Biochemist: The starting design is a 68-residue minibinder against an ArsR family transcriptional regulator from the TACK group. How does it sit?

Target: MSGFKDIRERLKRISELLKDLEEDLTDANLEGNFLKIIRKLIDLYYIAVDYIAGGEELYQLVEGDDIKLWIIRVLYQSNGMNILQITNAVKMKRGRASRGVISRKLKELEEKGIVRMEIRGRSKVYYLNI

Starting design: MKDDELFDVVDSKADNLIKDFKDLAKKKGVENSEEITEEFKNIKKLLLEAVEVFLEELEKKEKEEEKE

Co-folded model of the target and the binder:
């Protein structure tokens, strides 16, 4: 099995389990201090994702741009997305994103060689260049 | 962070979070805390496995780059 595909599938599975855990805490009617613990676990998960996707060099490559970092995170978990899919995924994680801003950030990432665009059928689809 | 540090960081931080959950659940008298604790442990286990696969892939790449 391809090492990159296996790693991506494992991270996607873990993301789903984190969502299940959050739901279980909610169903157990646990108060906000428990939710802070799950948030820290989610933060730890993304520390691992960031390192796997590019390590400390990743942060320098995106120049500390929060939106670019979220684009890379969502593409690492689910490679091959169009602009609408990327926008929705980033909005889900970050709370706010517009297609125009995402389009501009994708262009900047493409110019740096961090992402690539391919035409798949009738859509422009973006992939990580790693 | 260095490659060999990633596993230890994830392991240590996950253990601290599990401990924090167990301590808070005991303080608050949560009846279903054991099941939720096992969910935390499972997530820790799977995250460490993903990190291990990643580190093995890095080592494999380094050996390929050292070929004559």
């Amino acid at each position: 099995m391809s090492g990159f595909k296996d790693i991506r599938e494992r991270l996607k599975r873990i993301s789903e389990l984190l969502k299940d855990l959050e739901e279980d805490l909610t169903d157990a009617n646990l108060e906000g201090n428990f939710l802070k613990i799950i948030r820290k676990l989610i933060d730890l998960y993304y520390i691992a994702v960031d390192y796997i996707a590019g390590g400390e060099e990743l942060y320098q490559l995106v120049e500390g741009d929060d939106i670019k970092l979220w684009i890379i995170r969502v593409l690492y978990q689910s490679n091959g997305m169009n602009i609408l899919q990327i926008t929705n995924a980033v909005k889900m994680k970050r709370g706010r994103a517009s297609r125009g801003v995402i389009s501009r950030k994708l262009k900047e990432l493409e110019e740096k060689g961090i992402v690539r665009m391919e035409i798949r059928g009738r859509s422009k689809v973006y992939y990580l260049n790693i | 962070m260095k490659d060999d540090e990633l596993f230890d960081v994830v392991d240590s931080k996950a253990d601290n979070l599990i401990k924090d959950f167990k301590d808070l659940a005991k303080k608050k008298g949560v009846e279903n805390s054991e099941e939720i604790t096992e969910e935390f442990k499972n997530i820790k286990k799977l995250l460490l496995e993903a990190v291990e696969v990643f580190l093995e892939e890095l080592e494999k790449k380094e050996k390929e780059e050292e070929k004559e």

Structural biologist: Its two helices lie against a largely helical, hydrophobic surface. Along the first, binder Leu6, Leu17 and Phe21 meet target Tyr51, Leu41 and Phe34, respectively. Along the second, binder Phe40, Ile43, Leu47 and Phe54 cover a strip including target Leu21, Leu18, Ile14 and Ile52, while binder Glu49 pairs with target Arg10. All structures and outcomes here are computed, not measured.

Biochemist: I need a binder at least as good as the working design. Does Glu35Lys with Val53Asp clear that bar?

Structural biologist: No, it is predicted to fall far short. Position 35 has no stable contact either way. Asp53 keeps valine's contacts with target Ile7 and Arg10 and adds a salt bridge to that arginine, but binder Glu49 and Ala50 lose their hold on it. Binder Met1 also loses its hydrogen bond to target Tyr51. Neither mutation can be blamed alone.

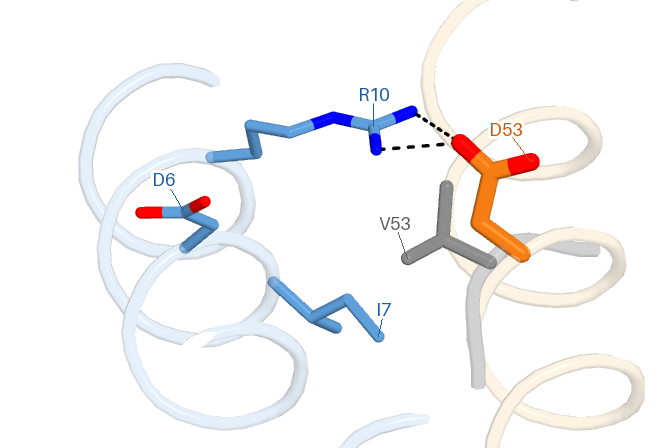
Val53Asp near target Ile7 and Arg10, with the old side chain gray, the new one orange and target residues blue. Dashes in these pictures mark polar contacts in a single prediction; the text counts only contacts that most of the models share.

Biochemist: Suppose Val10Ala and Phe21Gln were present. Would this be a poorer binder?

Structural biologist: Yes, a far poorer one in the prediction, with no reliable placement. Binder Val10 only grazes target Leu44 and Ala48, while Phe21 rests against target Phe34. Shrinking one and making the other polar plausibly removes hydrophobic support.

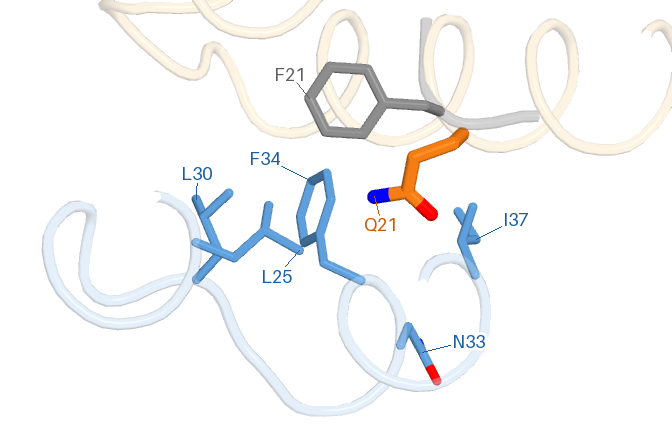
Phe21Gln, overlaid on the earlier pose, near target Leu25, Phe34 and Ile37.

Biochemist: Is Leu6Met with Val53Asp and Glu57Ile affinity-enhancing, affinity-reducing or neutral?

Structural biologist: Strongly affinity-reducing, as modelled. The original residues touch target Ala48 and Tyr51, Ile7 and Arg10, and Gly3, respectively. All three mutations fall at the same end of the interface, but without a dependable pose I cannot separate their effects.

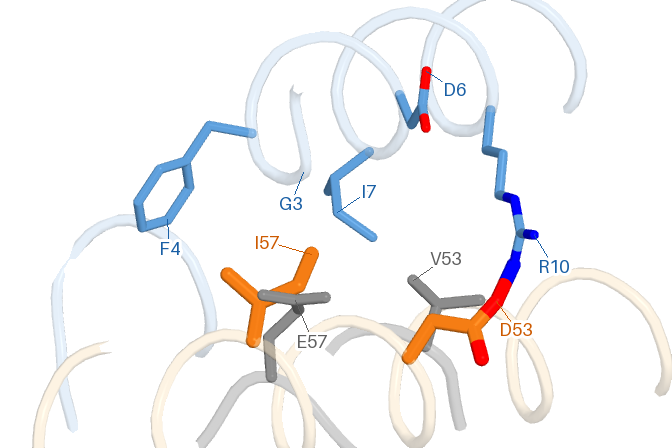
Glu57Ile and Val53Asp near target Gly3, Phe4, Ile7 and Arg10.

Biochemist: What do Glu39Lys, Leu58Met and Glu66Phe do to the interaction?

Structural biologist: They are predicted to loosen it greatly, leaving the pose uncertain. Binder Glu39 lies against target Leu21 and close to Asp24, a like charge, so lysine looks reasonable on paper. Positions 58 and 66 have no lasting contacts to lose. The old contacts do not explain this result.

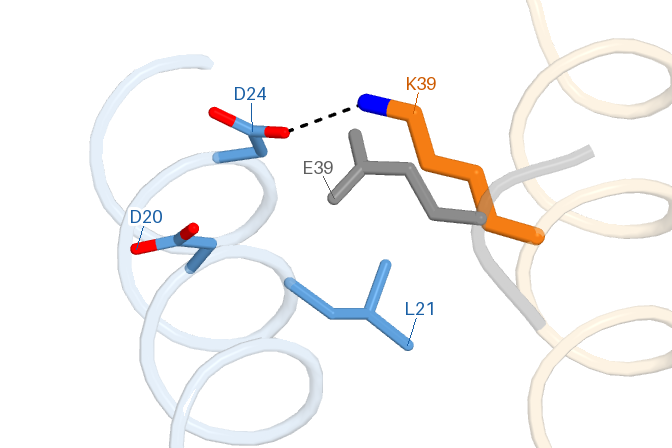
Glu39Lys near target Asp20, Leu21 and Asp24.

Biochemist: Does Ala25Met with Glu39Ala and Glu49Gln at least match the working design?

Structural biologist: No, it falls well below in the prediction and finds no convincing pose. Methionine may crowd target Phe34, where Ala25 fits. Alanine at 39 removes the like charge but also most of the side chain meeting target Leu21, and Gln49 cannot form a salt bridge to target Arg10. Any of these could contribute.

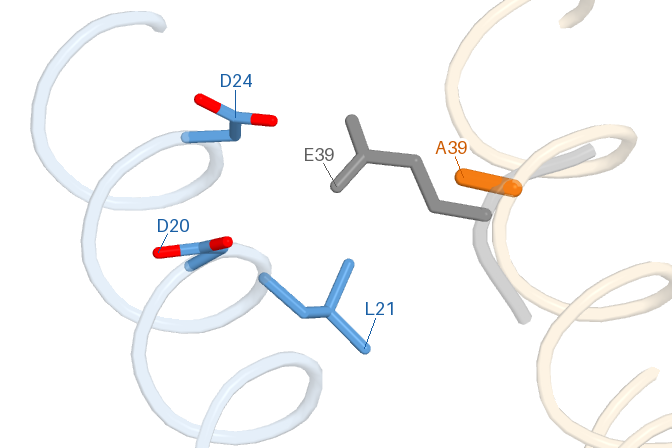
Glu39Ala, overlaid on the earlier pose, near target Leu21 and Asp24.

Biochemist: Would Glu35Lys with Glu39Lys make a poorer binder?

Structural biologist: Yes, a much poorer predicted binder. Lys39 keeps the contact with target Leu21 and replaces the like-charge encounter with salt bridges to target Asp20 and Asp24. Position 35 still makes no stable contact. The contacts do not account for the loss, and they show that attractive charge pairs need not mean a better design.

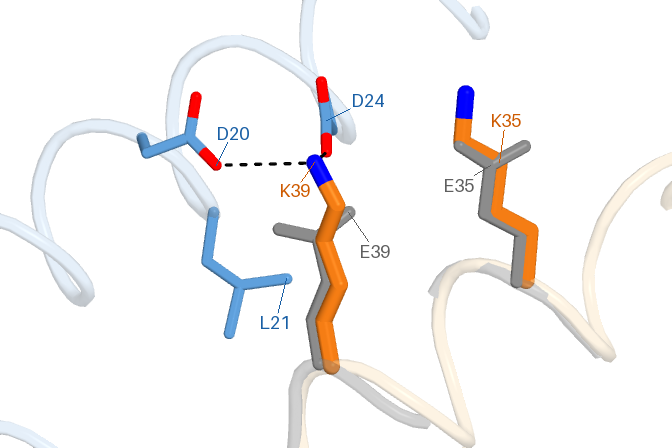
Glu39Lys and Glu35Lys, with target Asp20, Leu21 and Asp24.

Biochemist: How would you categorise Leu6Phe with Leu17Trp?

Structural biologist: As sharply affinity-reducing in the model, with no trustworthy pose. Binder Leu6 fits against target Ala48 and Tyr51, and binder Leu17 among target Ile37, Lys40 and Leu41. Aromatic rings may be too bulky for one or both sites.

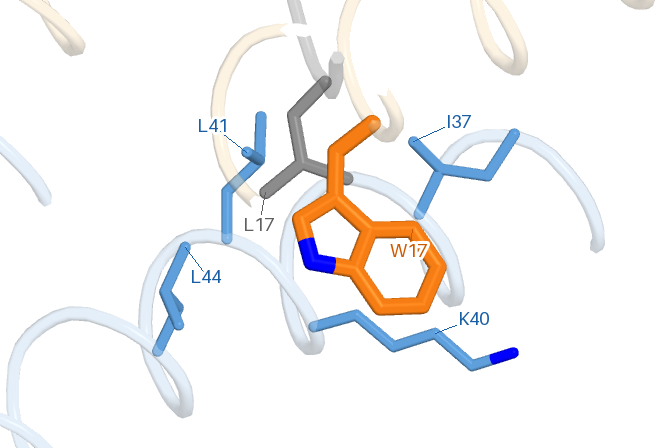
Leu17Trp near target Ile37, Lys40 and Leu41.

Biochemist: Say what Phe40Met, Val53Asp and Glu66Phe do to the interaction.

Structural biologist: They tighten it, by prediction, and this becomes the working design. Met40 keeps phenylalanine's contacts with target Leu21 and Leu41 and also reaches Ile38, perhaps because a flexible chain fits better. Binder Phe21 gains target Leu25. Asp53 stays against target Ile7 and takes over the Arg10 salt bridge from binder Glu49, which now makes a backbone hydrogen bond with that arginine; binder Ala50 loses contact. Position 66 remains free of stable contacts. Asp53 and Phe66 also appear in earlier losses, so Met40 is a tempting explanation, but no trial isolates it.

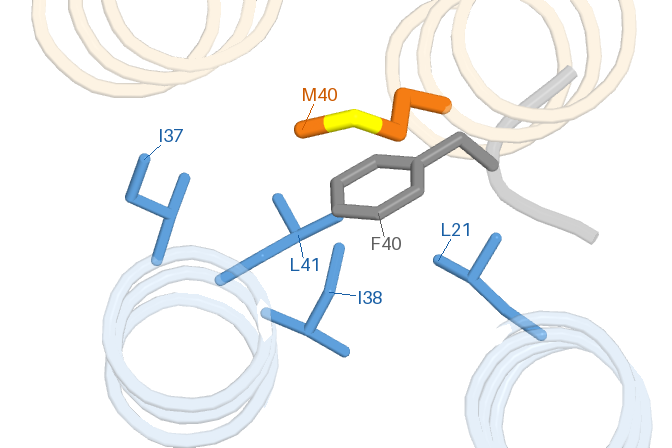
Phe40Met near target Leu21, Ile38 and Leu41.

Biochemist: Is Lys28Gly with Lys61Tyr at least as good as this working design?

Structural biologist: No, it is predicted to fall short. Tyr61 settles against target Tyr59, where lysine only brushes Phe4, but Gly28 gives up lysine's contact with target Phe34. That loss, or glycine's tendency to destabilise helices, may outweigh the new aromatic contact.

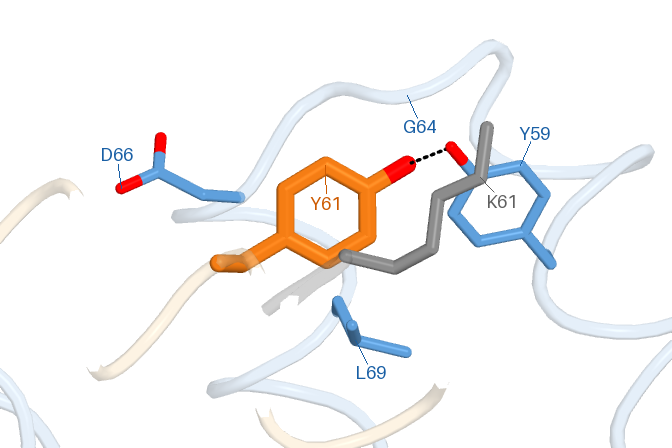
Lys61Tyr near target Tyr59 and Leu69, with the old binder overlaid on the new pose.

Biochemist: Suppose we had Leu6His and Leu17Met. Would binding suffer?

Structural biologist: Yes, badly, according to the prediction, and no clear pose emerges. Histidine brings polarity to the contact with target Tyr51, while methionine changes the shape presented to target Ile37, Lys40 and Leu41. Bulk alone seems an incomplete explanation for this pair of positions; leucine's particular shape may matter at one or both.

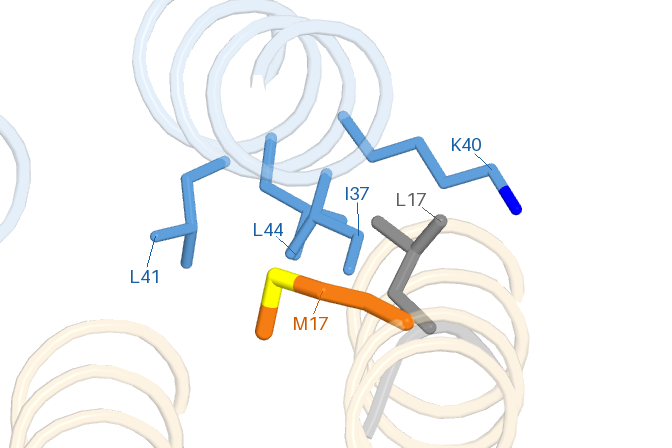
Leu17Met near target Ile37, Lys40 and Leu41.

Biochemist: Where do Met1Ser and Ile43Val fall: enhancing, reducing or neutral?

Structural biologist: The pair is computed to reduce affinity greatly. Ser1 loses methionine's packing and backbone hydrogen bond with target Tyr51. Val43 keeps target Leu18 and picks up Leu41, but loses target Leu17 and Leu21. Binder Glu39 also slips off target Asp24. The shorter side chains probably cover the surface less well.

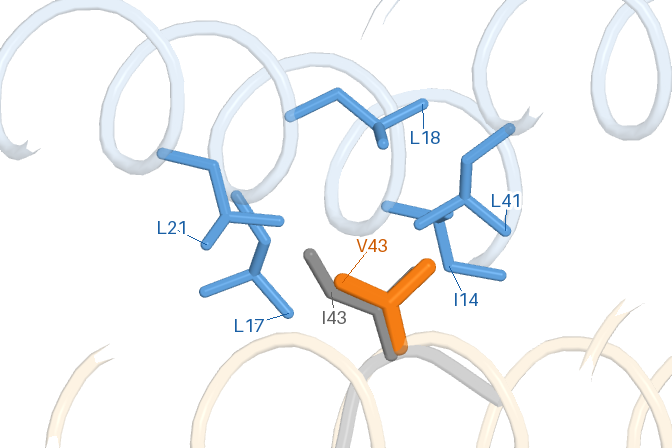
Ile43Val near target Leu17, Leu18, Leu21 and Leu41.

Biochemist: What happens to the interaction with Lys28Arg, Leu47Lys and Phe66Val?

Structural biologist: It loosens severely in the model, and the binder cannot be placed with confidence. Binder Leu47 sits against target Ile14 and Tyr45, so burying a charge there is my main suspect. Arg28 also alters a contact with target Phe34, while Phe66 has no stable contact to give up.

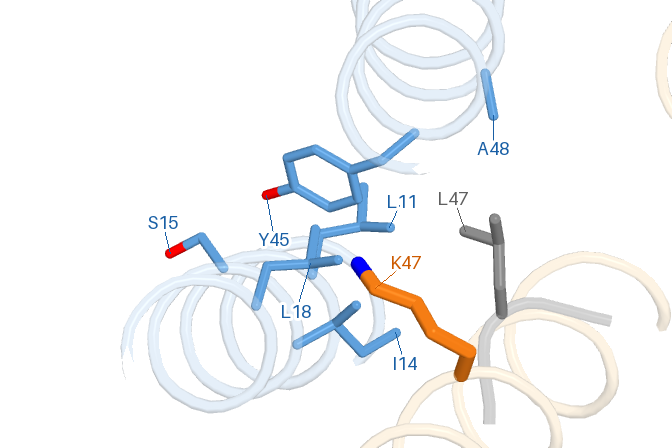
Leu47Lys, overlaid on the earlier pose, near target Ile14 and Tyr45.

Biochemist: Does Leu58Met with Glu65Leu meet the bar set by the working design?

Structural biologist: Yes, it is predicted to surpass it, and both mutations carry forward. Where Leu58 just skims target Phe4, methionine nestles against Phe4 and Gly55. Leu65 reaches target Leu69, whereas glutamate has no stable partner. Binder Glu49 loses its backbone hydrogen bond to target Arg10, but extra hydrophobic coverage plausibly compensates. The credit belongs to the pair, since Met58 also appears in an earlier loss.

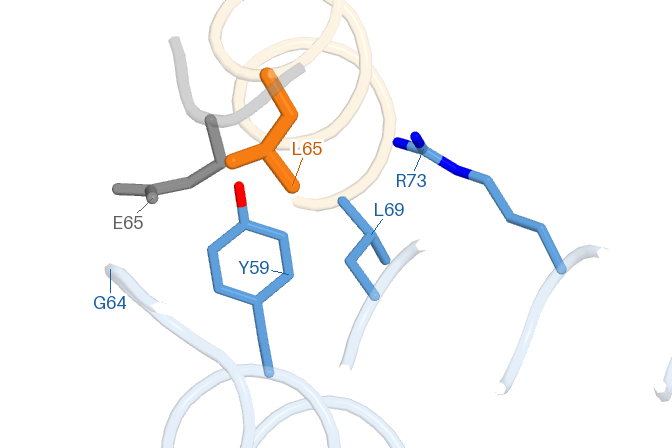
Glu65Leu near target Tyr59, Leu69 and Arg73.

Biochemist: With Glu39Lys, Phe54Leu and Lys61Leu, would the binder be poorer?

Structural biologist: Yes, it is expected to be poorer. Lys39 forms a salt bridge to target Asp24, and Leu61 adds target Leu58 to the existing Tyr59 contact. However, Leu54 keeps target Phe4, Tyr51 and Ile52 without reaching Gly55, and binder Met40 and Ile43 both lose target Leu21. Thinner central packing may outweigh the gains at the edges.

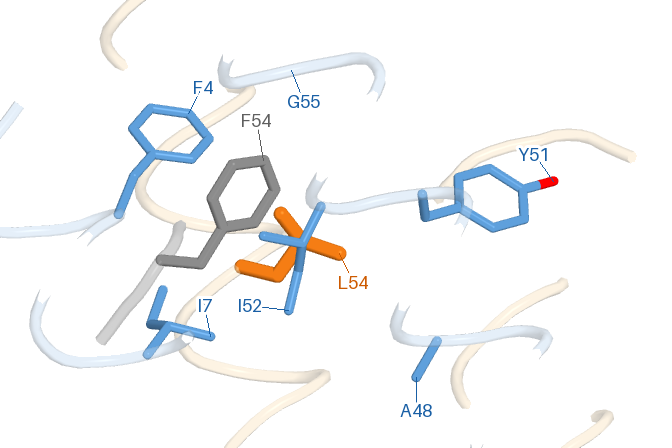
Phe54Leu near target Phe4, Tyr51, Ile52 and Gly55.

Biochemist: Categorise Lys13Arg with Ile43Val and Phe54Leu.

Structural biologist: Heavily affinity-reducing, by prediction, with no settled pose. Arg13 changes the side chain lying on target Leu44. The others shrink the residues covering target Leu17, Leu18 and Leu21 and the pocket around target Tyr51. Both substitutions lose contacts in earlier trials, which suggests underfilling, though neither is tested alone.

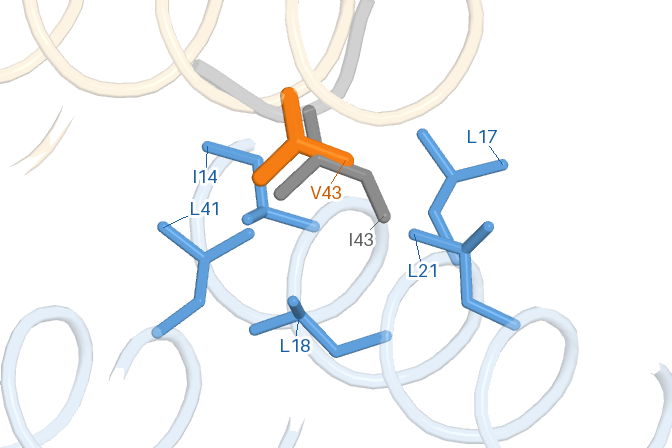
Ile43Val near target Leu17, Leu18 and Leu21.

Biochemist: What do Lys2Pro and Glu64Ile do to the interaction?

Structural biologist: Nothing notable; the predicted interaction holds, and the working design stays unchanged. Pro2 makes a backbone hydrogen bond with target Tyr51, which lysine hardly reaches, and position 64 has no stable contact either way. These peripheral positions seem to tolerate the changes.

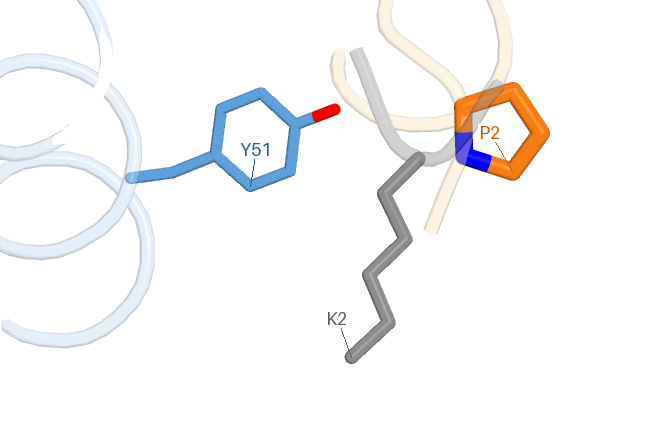
Lys2Pro near target Tyr51.

Biochemist: Which design is best overall?

Structural biologist: The one carrying Phe40Met, Val53Asp, Leu58Met, Glu65Leu and Glu66Phe. It is predicted to be far better than the start, with a confidently modelled interface.

Final design: MKDDELFDVVDSKADNLIKDFKDLAKKKGVENSEEITEEMKNIKKLLLEAVEDFLEEMEKKEKELFKE

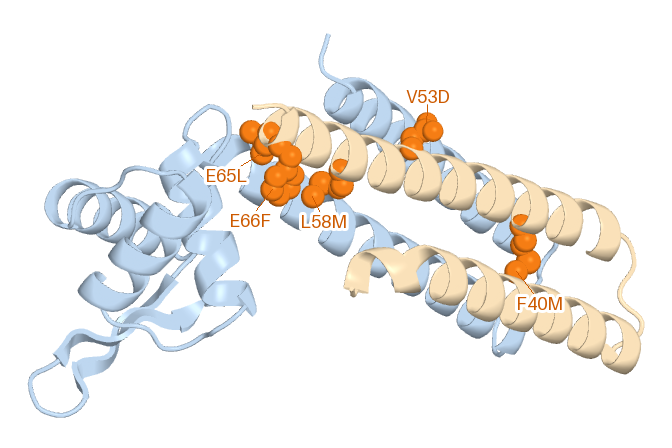
The final complex, with the target pale blue, the binder pale orange and side chains that differ from the start as orange spheres.

Biochemist: So what does this target want from a binder?

Structural biologist: The predictions favor continuous, closely fitted hydrophobic coverage, although combined mutations leave individual preferences inferred. On the binder's first helix, that means Leu6 against target Tyr51, Leu17 against target Ile37 and Leu41, and Phe21 and Lys28 around target Phe34. On the second, it means flexible Met40, full-length Ile43 and uncharged Leu47 along the target's leucine and isoleucine strip, with aromatic Phe54 by target Tyr51. Binder Met58 and Leu65 extend the coverage to target Phe4 and Leu69, while acidic binder residues at 49 and 53 pair with target Arg10.

The predictions disfavor variants that shrink the central side chains, make them polar or charged, or replace binder Leu6 and Leu17 together. They also give no support to lysine at binder position 39: every variant carrying it fares worse, even when it forms a salt bridge.